Reading a Minibinder Interface on the Nucleoid-Associated Protein DHF18_02520

The binder covers a surface made of a glycine-rich loop, its neighboring strands and helices that mix nonpolar and charged side chains. This surface belongs to DHF18_02520, a nucleoid-associated protein from Bacillota, and the sequence shown may be one domain of it.

Target sequence: MKARIPGAQQGGSANMMKKIQEMQEEMARVQQEVEETAFSASAGGGAVEVTVNGRHEAVSIKMAPEIIDPEEPEMLEDLIIAAFNESVRKANDAMEQGMERAKGGLSIPGLF

Starting binder, 73 residues: SRRRAISLAEADIRALIRRLRAMGDDMDEEPLMEVAARNPEEVMRRVREGFERGLRTPEEIRRFLEDLLRALQ

Modelled complex:
Amino acid sequence: MKARIPGAQQGGSANMMKKIQEMQEEMARVQQEVEETAFSASAGGGAVEVTVNGRHEAVSIKMAPEIIDPEEPEMLEDLIIAAFNESVRKANDAMEQGMERAKGGLSIPGLF
Amino acid sequence: SRRRAISLAEADIRALIRRLRAMGDDMDEEPLMEVAARNPEEVMRRVREGFERGLRTPEEIRRFLEDLLRALQ
Repeated sequence: MKARIPGAQQGGSANMMKKIQEMQEEMARVQQEVEETAFSASAGGGAVEVTVNGRHEAVSIKMAPEIIDPEEPEMLEDLIIAAFNESVRKANDAMEQGMERAKGGLSIPGLF
Repeated sequence: SRRRAISLAEADIRALIRRLRAMGDDMDEEPLMEVAARNPEEVMRRVREGFERGLRTPEEIRRFLEDLLRALQ
């Protein structure tokens, strides 16, 4: 009962498979964490602030009184869009960075 | 980050120029974008001060943008 025991050969493959599984679990954890994190950005020099989460759902919009003009709302609309889009970019960057860190402890040739 | 500051300063400038154009006026966007890329934090600070003083008429918006160029170009 010998030589045909995959343990020595499987030890290397089993170690690789365990590392892949641990990376996948860490990536899932990071994804959930980022999805629940808030990301904020401002426009109009701070007159408008939009906050999203990592799912890109808007959480809040805050506006200084001086930016609110009921007769000409288009400026405010543009600033909200700008702040929203930048907050989404922050969320995307955080997801990318989190995934890279989750992979950075594991180097697997040909897998990534 | 600097990249994010530039993006926001450029968005502020585009919003002001778009508003100016909707009101029947116009300005060359390119020099203002160069200023925003060079001095994004100062542009954003001056934009906030502009809104606090009033940026509602074409004259106010044009004057603000011209003053921005004069100060930072």

All structures and outcomes here are model-based predictions, untested by experiment. Each trial changes the binder and is compared with the baseline, the best design so far. Changes come in pairs, so an outcome belongs to the pair.

Problem 1. The binder's Arg4, in helix 1, packs on target Glu86 and Lys90 and forms salt bridges with Glu86 and Asp93. Arg48, in helix 3, rests on target Gly45 and Ala47, hydrogen-bonds to the Gly46 backbone and pairs with Glu66. Do Arg4Met and Arg48Leu improve binding, or are they a liability?

Solution. They are predicted to be a serious liability, and the starting design remains the baseline. No reliable binding arrangement emerges, plausibly because neither nonpolar replacement can supply arginine's charge or hydrogen bonds.

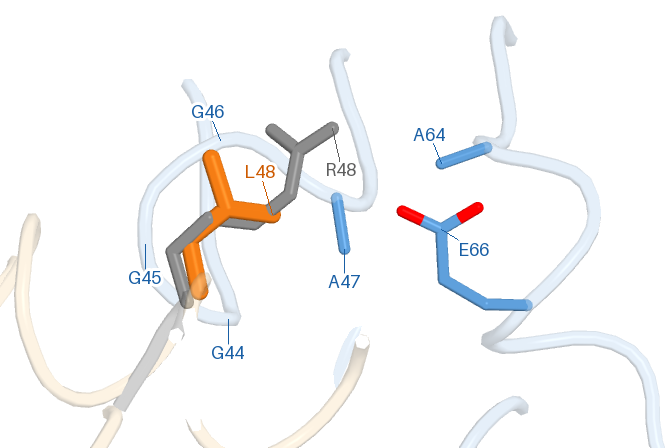
Arg48Leu is shown near target Gly45, Gly46, Ala47 and Glu66, with the old side chain gray, the new one orange and target residues blue. Each close-up shows one of several predicted models, with close polar atoms joined by dashes; only those that persist from model to model count as bonds in the text.

Problem 2. Binder Arg48 spans the target's glycine loop and Glu66, while Arg56, in a binder loop, lies against target Asp69. Do Arg48Tyr and Arg56Ser damage the interface?

Solution. Yes, predicted binding suffers badly, and the baseline stands. The binder's placement is uncertain, but removing positive charges beside these acidic residues is a likely cause.

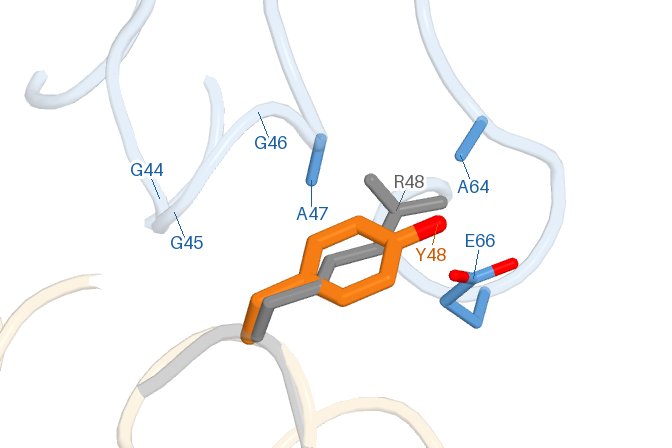
Arg48Tyr, laid onto the baseline's pose, is shown near target Gly46 and Glu66.

Problem 3. Binder Arg19, in helix 1, packs on target Glu72 and Met75 and forms salt bridges with Glu72 and Glu74. Phe51, in helix 3, touches target Gly44, Ile67, Met75 and Leu79. What happens to binding with Arg19Lys and Phe51Leu?

Solution. Predicted binding increases, and both changes enter the baseline. Lys19 still packs on Glu72 and Met75 but now pairs with target Asp69. Leu51 keeps Gly44, Ile67 and Met75 while giving up Leu79. Both preserve their chemical character in a smaller side chain, which may let the helices settle more comfortably.

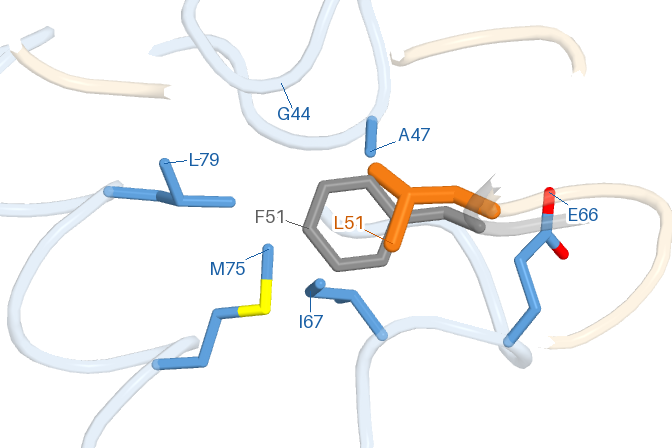
Phe51Leu is shown among target Gly44, Ile67, Met75 and Leu79.

Problem 4. Binder Ser7, in helix 1, grazes target Arg89. Arg56 now hydrogen-bonds to the backbone of target Glu66 and Ile68 and forms a salt bridge with Asp69. Do Ser7Val and Arg56Gly help binding or hurt it?

Solution. They hurt predicted binding severely and are dropped. The model cannot place the binder confidently. Glycine has no side chain to make arginine's bonds, which makes it the likelier culprit.

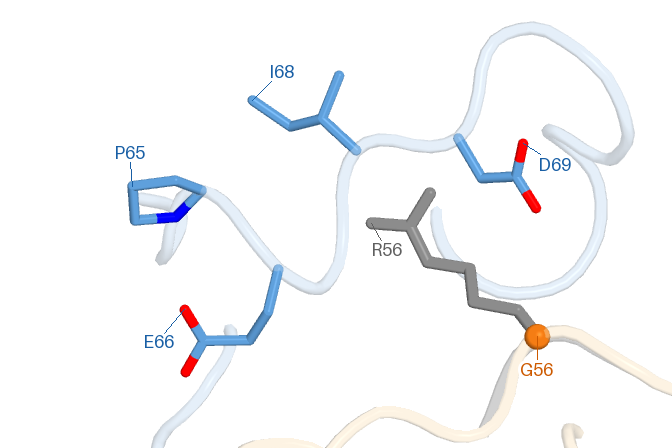
Arg56Gly, laid onto the baseline's pose, is shown near target Glu66, Ile68 and Asp69.

Problem 5. Binder Ala11, in helix 1, just brushes target Ala82, and Val47, in helix 3, packs on target Gly44. Do Ala11Thr and Val47Ala harm the interface?

Solution. Yes, binding is expected to suffer greatly, so neither is kept. No dependable pose appears. Branched threonine may crowd Ala82 or strain the helix, while alanine may leave a gap over Gly44.

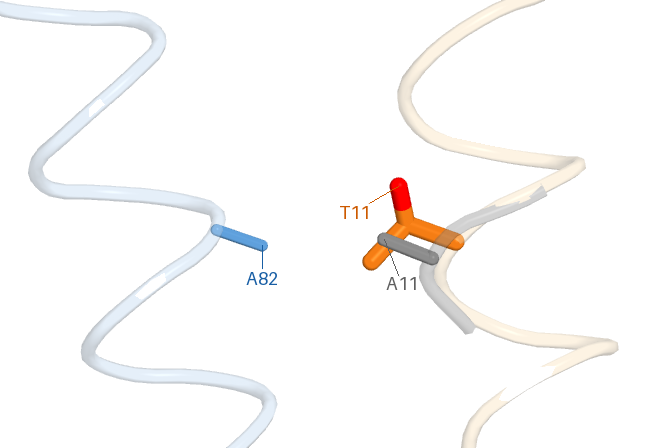
Ala11Thr is shown beside target Ala82.

Problem 6. Binder Leu8, in helix 1, packs on target Glu86. Lys19 pairs with target Asp69 and lies against Glu72 and Met75. What happens to binding with Leu8Ala and Lys19Leu?

Solution. Predicted binding falls sharply, with no convincing arrangement, and the baseline holds. Alanine probably offers too little packing surface, and leucine cannot form a salt bridge.

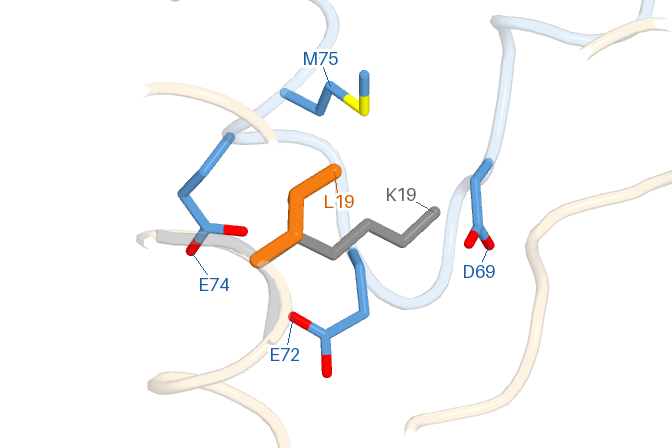
Lys19Leu, laid onto the baseline's pose, is shown near target Asp69, Glu72 and Met75.

Problem 7. Binder Arg4 pairs with target Glu86 and Asp93, and Lys19 with target Asp69. Are Arg4Phe and Lys19Arg an improvement or a liability?

Solution. They are a major predicted liability and are discarded. The complex is left unresolved. The starting design accommodates Arg19, so suspicion falls more on the aromatic ring introduced among charged residues.

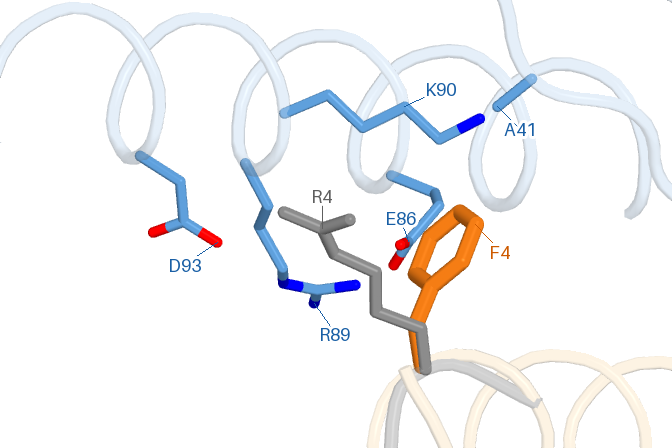
Arg4Phe, laid onto the baseline's pose, is shown near target Glu86, Lys90 and Asp93.

Problem 8. Binder Leu8 rests on target Glu86, and Leu51 on target Gly44, Ile67 and Met75. Do Leu8Ile and Leu51Arg damage the interface?

Solution. Yes, computed binding is far weaker, and both leucines stay. No trustworthy pose is found. Burying a charge in a nonpolar patch is probably costly, and isoleucine's branching near the backbone may also fit poorly.

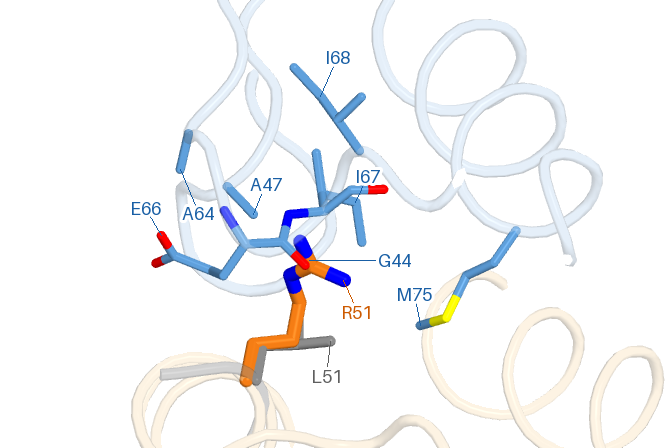
Leu51Arg, laid onto the baseline's pose, is shown among target Gly44, Ile67 and Met75.

Problem 9. Binder Arg4 packs on target Glu86 and Lys90, with salt bridges to Glu86 and Asp93. Glu29, in helix 2, makes no lasting contact with the target. What happens to binding with Arg4Glu and Glu29Leu?

Solution. Predicted binding increases greatly, and both changes join the baseline. Glu4 keeps the packing and pairs with Lys90, though it sits near the like-charged Glu86. Binder Arg3 now pairs with Glu86, despite nearby target Arg89, and Leu8 gains contact with target Ser42. The rearranged charges may suit this mixed patch better. Leu29 still has no steady target contact, but it could stabilize the binder's fold, so the credit cannot be assigned.

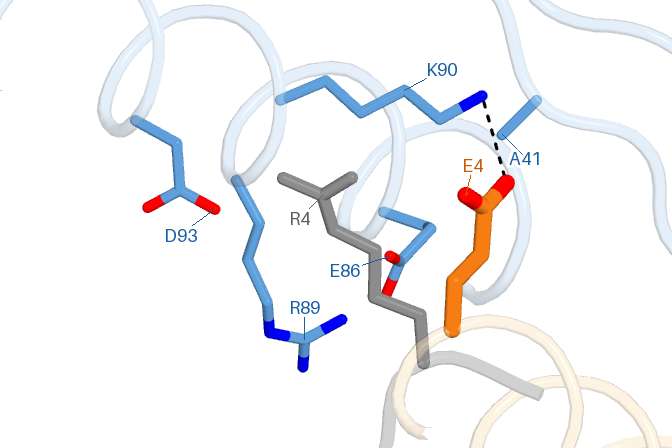
Arg4Glu is shown near target Glu86, Arg89, Lys90 and Asp93.

Problem 10. Binder Arg48 lies along target Gly45, Gly46 and Ala47, bonding to the Gly46 backbone and to Glu66. Glu52, in helix 3, packs on Glu66 despite their shared charge. Do Arg48Lys and Glu52Met improve binding or impair it?

Solution. They impair predicted binding heavily and are set aside. Lys48 retains only packing on Gly45, while Met52 still touches Glu66. Positive charge alone seems insufficient at 48, where arginine's broad, flat tip can reach backbone and carboxylate together.

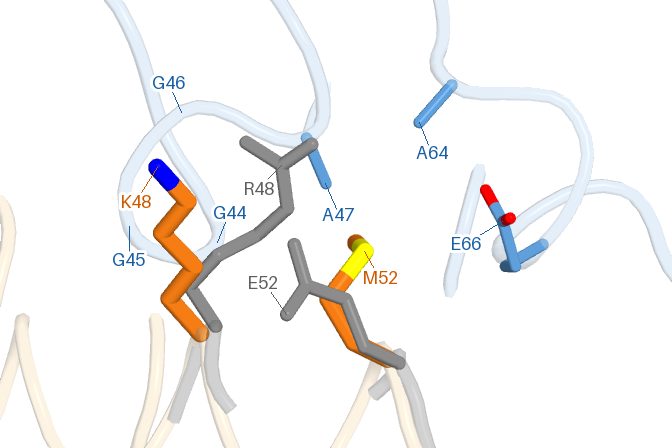
Arg48Lys and Glu52Met are shown near target Gly45, Gly46, Ala47 and Glu66.

Problem 11. In binder helix 1, Asp12 packs on target Gly44 and hydrogen-bonds to the backbone of Gly44 and Gly45. Arg18 packs and pairs with target Asp78. Do Asp12Ser and Arg18Trp harm the interface?

Solution. Yes, predicted binding suffers severely, leaving the baseline unchanged. The binder has no clear placement. Serine may be too short to grip the loop, and tryptophan cannot balance Asp78's charge.

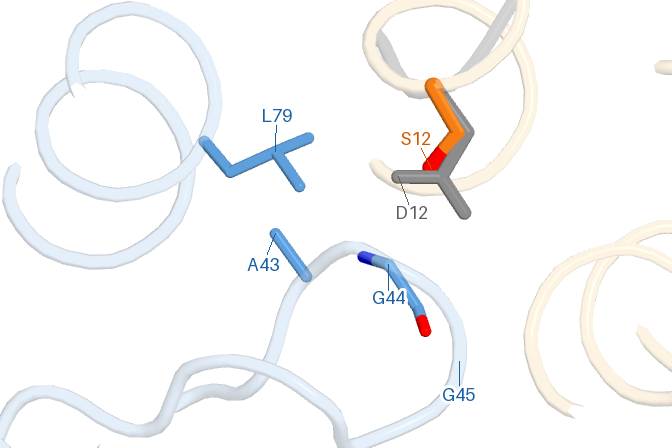
Asp12Ser, laid onto the baseline's pose, is shown beside target Gly44 and Gly45.

Problem 12. Binder Lys19 and Arg56 both pair with target Asp69. Lys19 also touches target Glu72 and Met75, and Arg56 bonds to the backbone of Glu66 and Ile68. What happens to binding with Lys19Leu and Arg56Lys?

Solution. Predicted binding decreases steeply, and neither is adopted. Leu19 touches only Glu72, and Lys56 has no persistent target contact. Asp69 thus loses these partners, and lysine apparently cannot reproduce arginine's hold on the backbone.

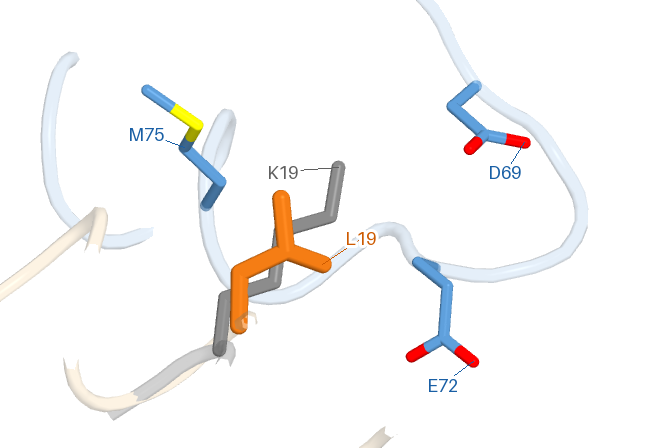
Lys19Leu is shown near target Asp69, Glu72 and Met75.

Problem 13. Binder Leu8 packs between target Ser42 and Glu86, and Arg18 pairs with target Asp78. Do Leu8Trp and Arg18Gln benefit binding, or are they a liability?

Solution. They are a large predicted liability, so the baseline stays. No firm pose results. Tryptophan may be too bulky for its space, while neutral glutamine forfeits the salt bridge.

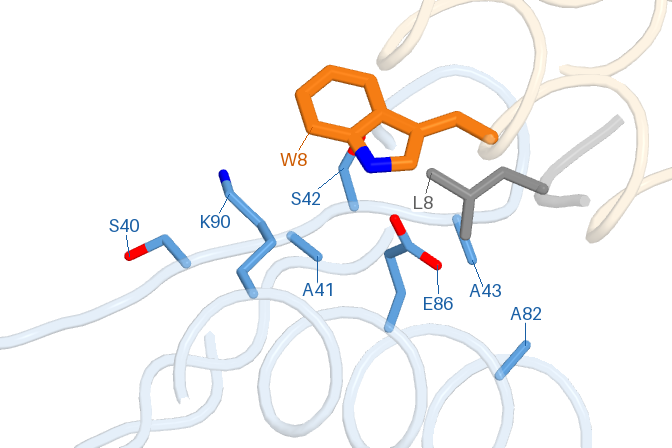
Leu8Trp is shown near target Ser42, Ala82 and Glu86.

Problem 14. Binder Glu52 sits against target Glu66, and Arg56 grips target Asp69 and the nearby backbone. Do Glu52Gln and Arg56Phe damage the interface?

Solution. Yes, modelled binding is far worse, with no settled arrangement, and both are rejected. Glutamine should ease repulsion from Glu66, but any benefit is probably outweighed by the loss of arginine's polar bonds.

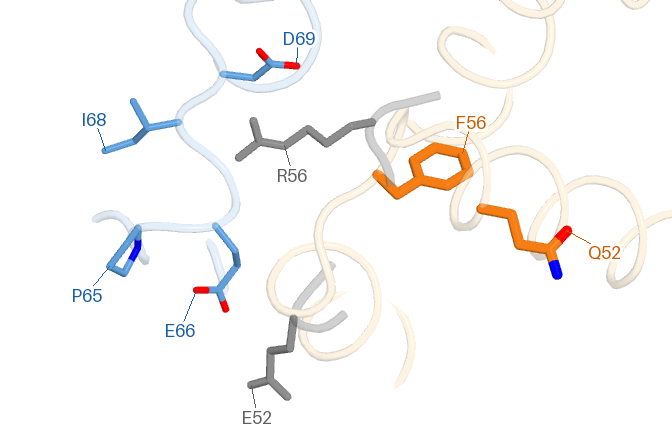
Glu52Gln and Arg56Phe, laid onto the baseline's pose, are shown near target Glu66, Ile68 and Asp69.

Problem 15. Binder Glu4 pairs with target Lys90, and Asp12 bonds to the backbone of target Gly44 and Gly45. What happens to binding with Glu4Tyr and Asp12Glu?

Solution. Predicted binding drops a long way, and the baseline is retained. The model finds no credible pose. Tyrosine gives up the salt bridge, and glutamate's extra length may carry its carboxylate past the loop's amides.

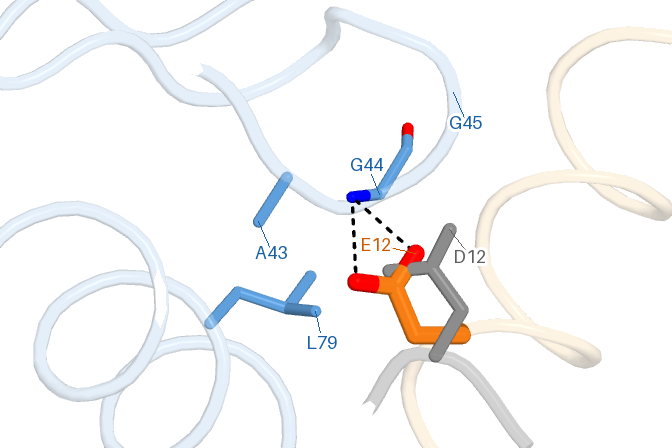
Asp12Glu is shown beside target Ala43, Gly44 and Gly45.

Problem 16. Binder Glu4 packs on target Glu86 and pairs with Lys90, while Leu8 touches target Ser42 and Glu86. Do Glu4Arg and Leu8Glu improve binding or weaken it?

Solution. They weaken predicted binding greatly and are not carried forward. Arg4 faces the like-charged Lys90, and Glu8 only skims Ser42 and Lys90. Binder Arg3 loses target Glu86, and binder Ala15 loses target Met75. New contacts from binder Ser7 to target Glu86, Asp12 to target Ala43 and Lys19 to target Glu74 do not compensate. Earlier baselines accommodate Arg4, so an acid replacing leucine beside Glu86 may be what shifts helix 1.

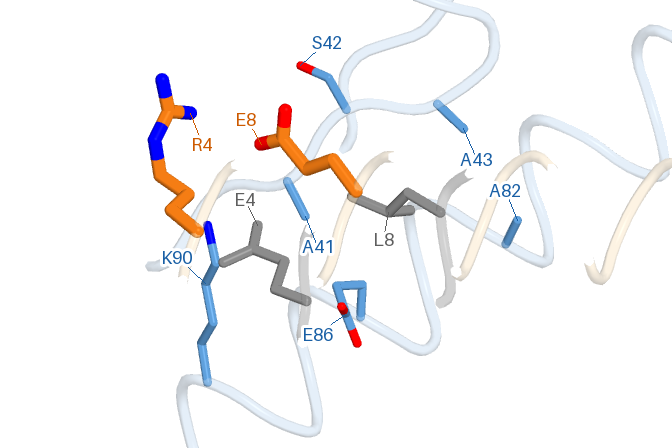
Leu8Glu and Glu4Arg are shown near target Ser42, Glu86 and Lys90.

Problem 17. Binder Leu8 packs on target Ser42 and Glu86, and Val47 on target Gly44. Do Leu8Tyr and Val47Ala harm the interface?

Solution. Yes, binding is expected to suffer badly, and the baseline stands. The pose is again uncertain. Tyrosine may overfill one site while alanine underfills the other.

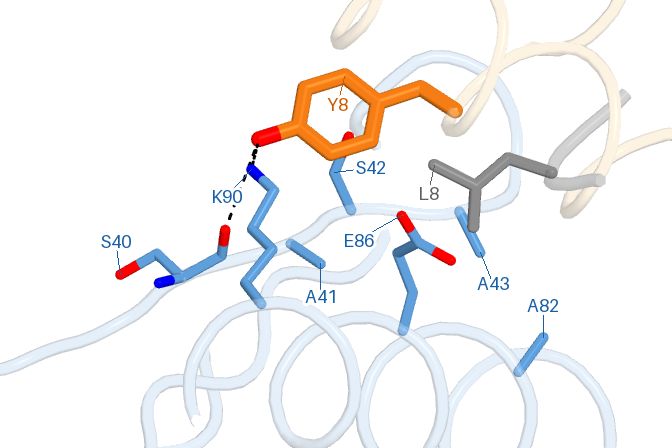
Leu8Tyr is shown near target Ser42, Ala82 and Glu86.

The best design overall comes from trial 9 and carries Arg4Glu, Arg19Lys, Glu29Leu and Phe51Leu. Its predicted binding is far better than that of the starting design, and its interface is modelled with confidence.

Final binder: SRREAISLAEADIRALIRKLRAMGDDMDLEPLMEVAARNPEEVMRRVREGLERGLRTPEEIRRFLEDLLRALQ

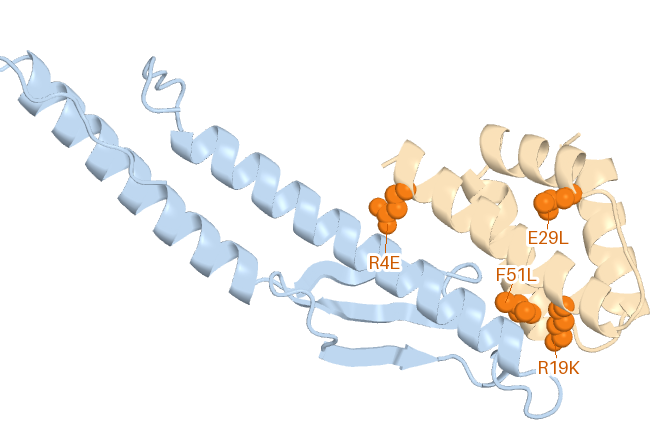
The final complex is shown with the target pale blue, the binder pale orange and side chains that differ from the start as orange spheres.

The predictions favor a binder that holds the target's glycine loop with a short acid at position 12, valine at 47 and arginine at 48, which also reaches target Glu66. They favor positive partners for the other acidic sites: binder Arg18 for target Asp78, and Lys19 and Arg56 for target Asp69. At the mixed patch of target Glu86 and Lys90, the preferred design offers complementary charges through Arg3 and Glu4. Medium-sized nonpolar side chains supply the packing, with binder Leu8 against target Ser42 and Glu86, Leu51 against Ile67 and Met75, and Ala15 and Leu16 also on Met75.

With the caution that every change is tested alongside another, the predictions argue against replacing Arg48 or Arg56, even with lysine, and against altering Asp12's length or shrinking Val47. They also disfavor removing the charge at binder positions 4, 18 or 19, placing aromatic rings at 4 or 8, and introducing charge at 8 or 51.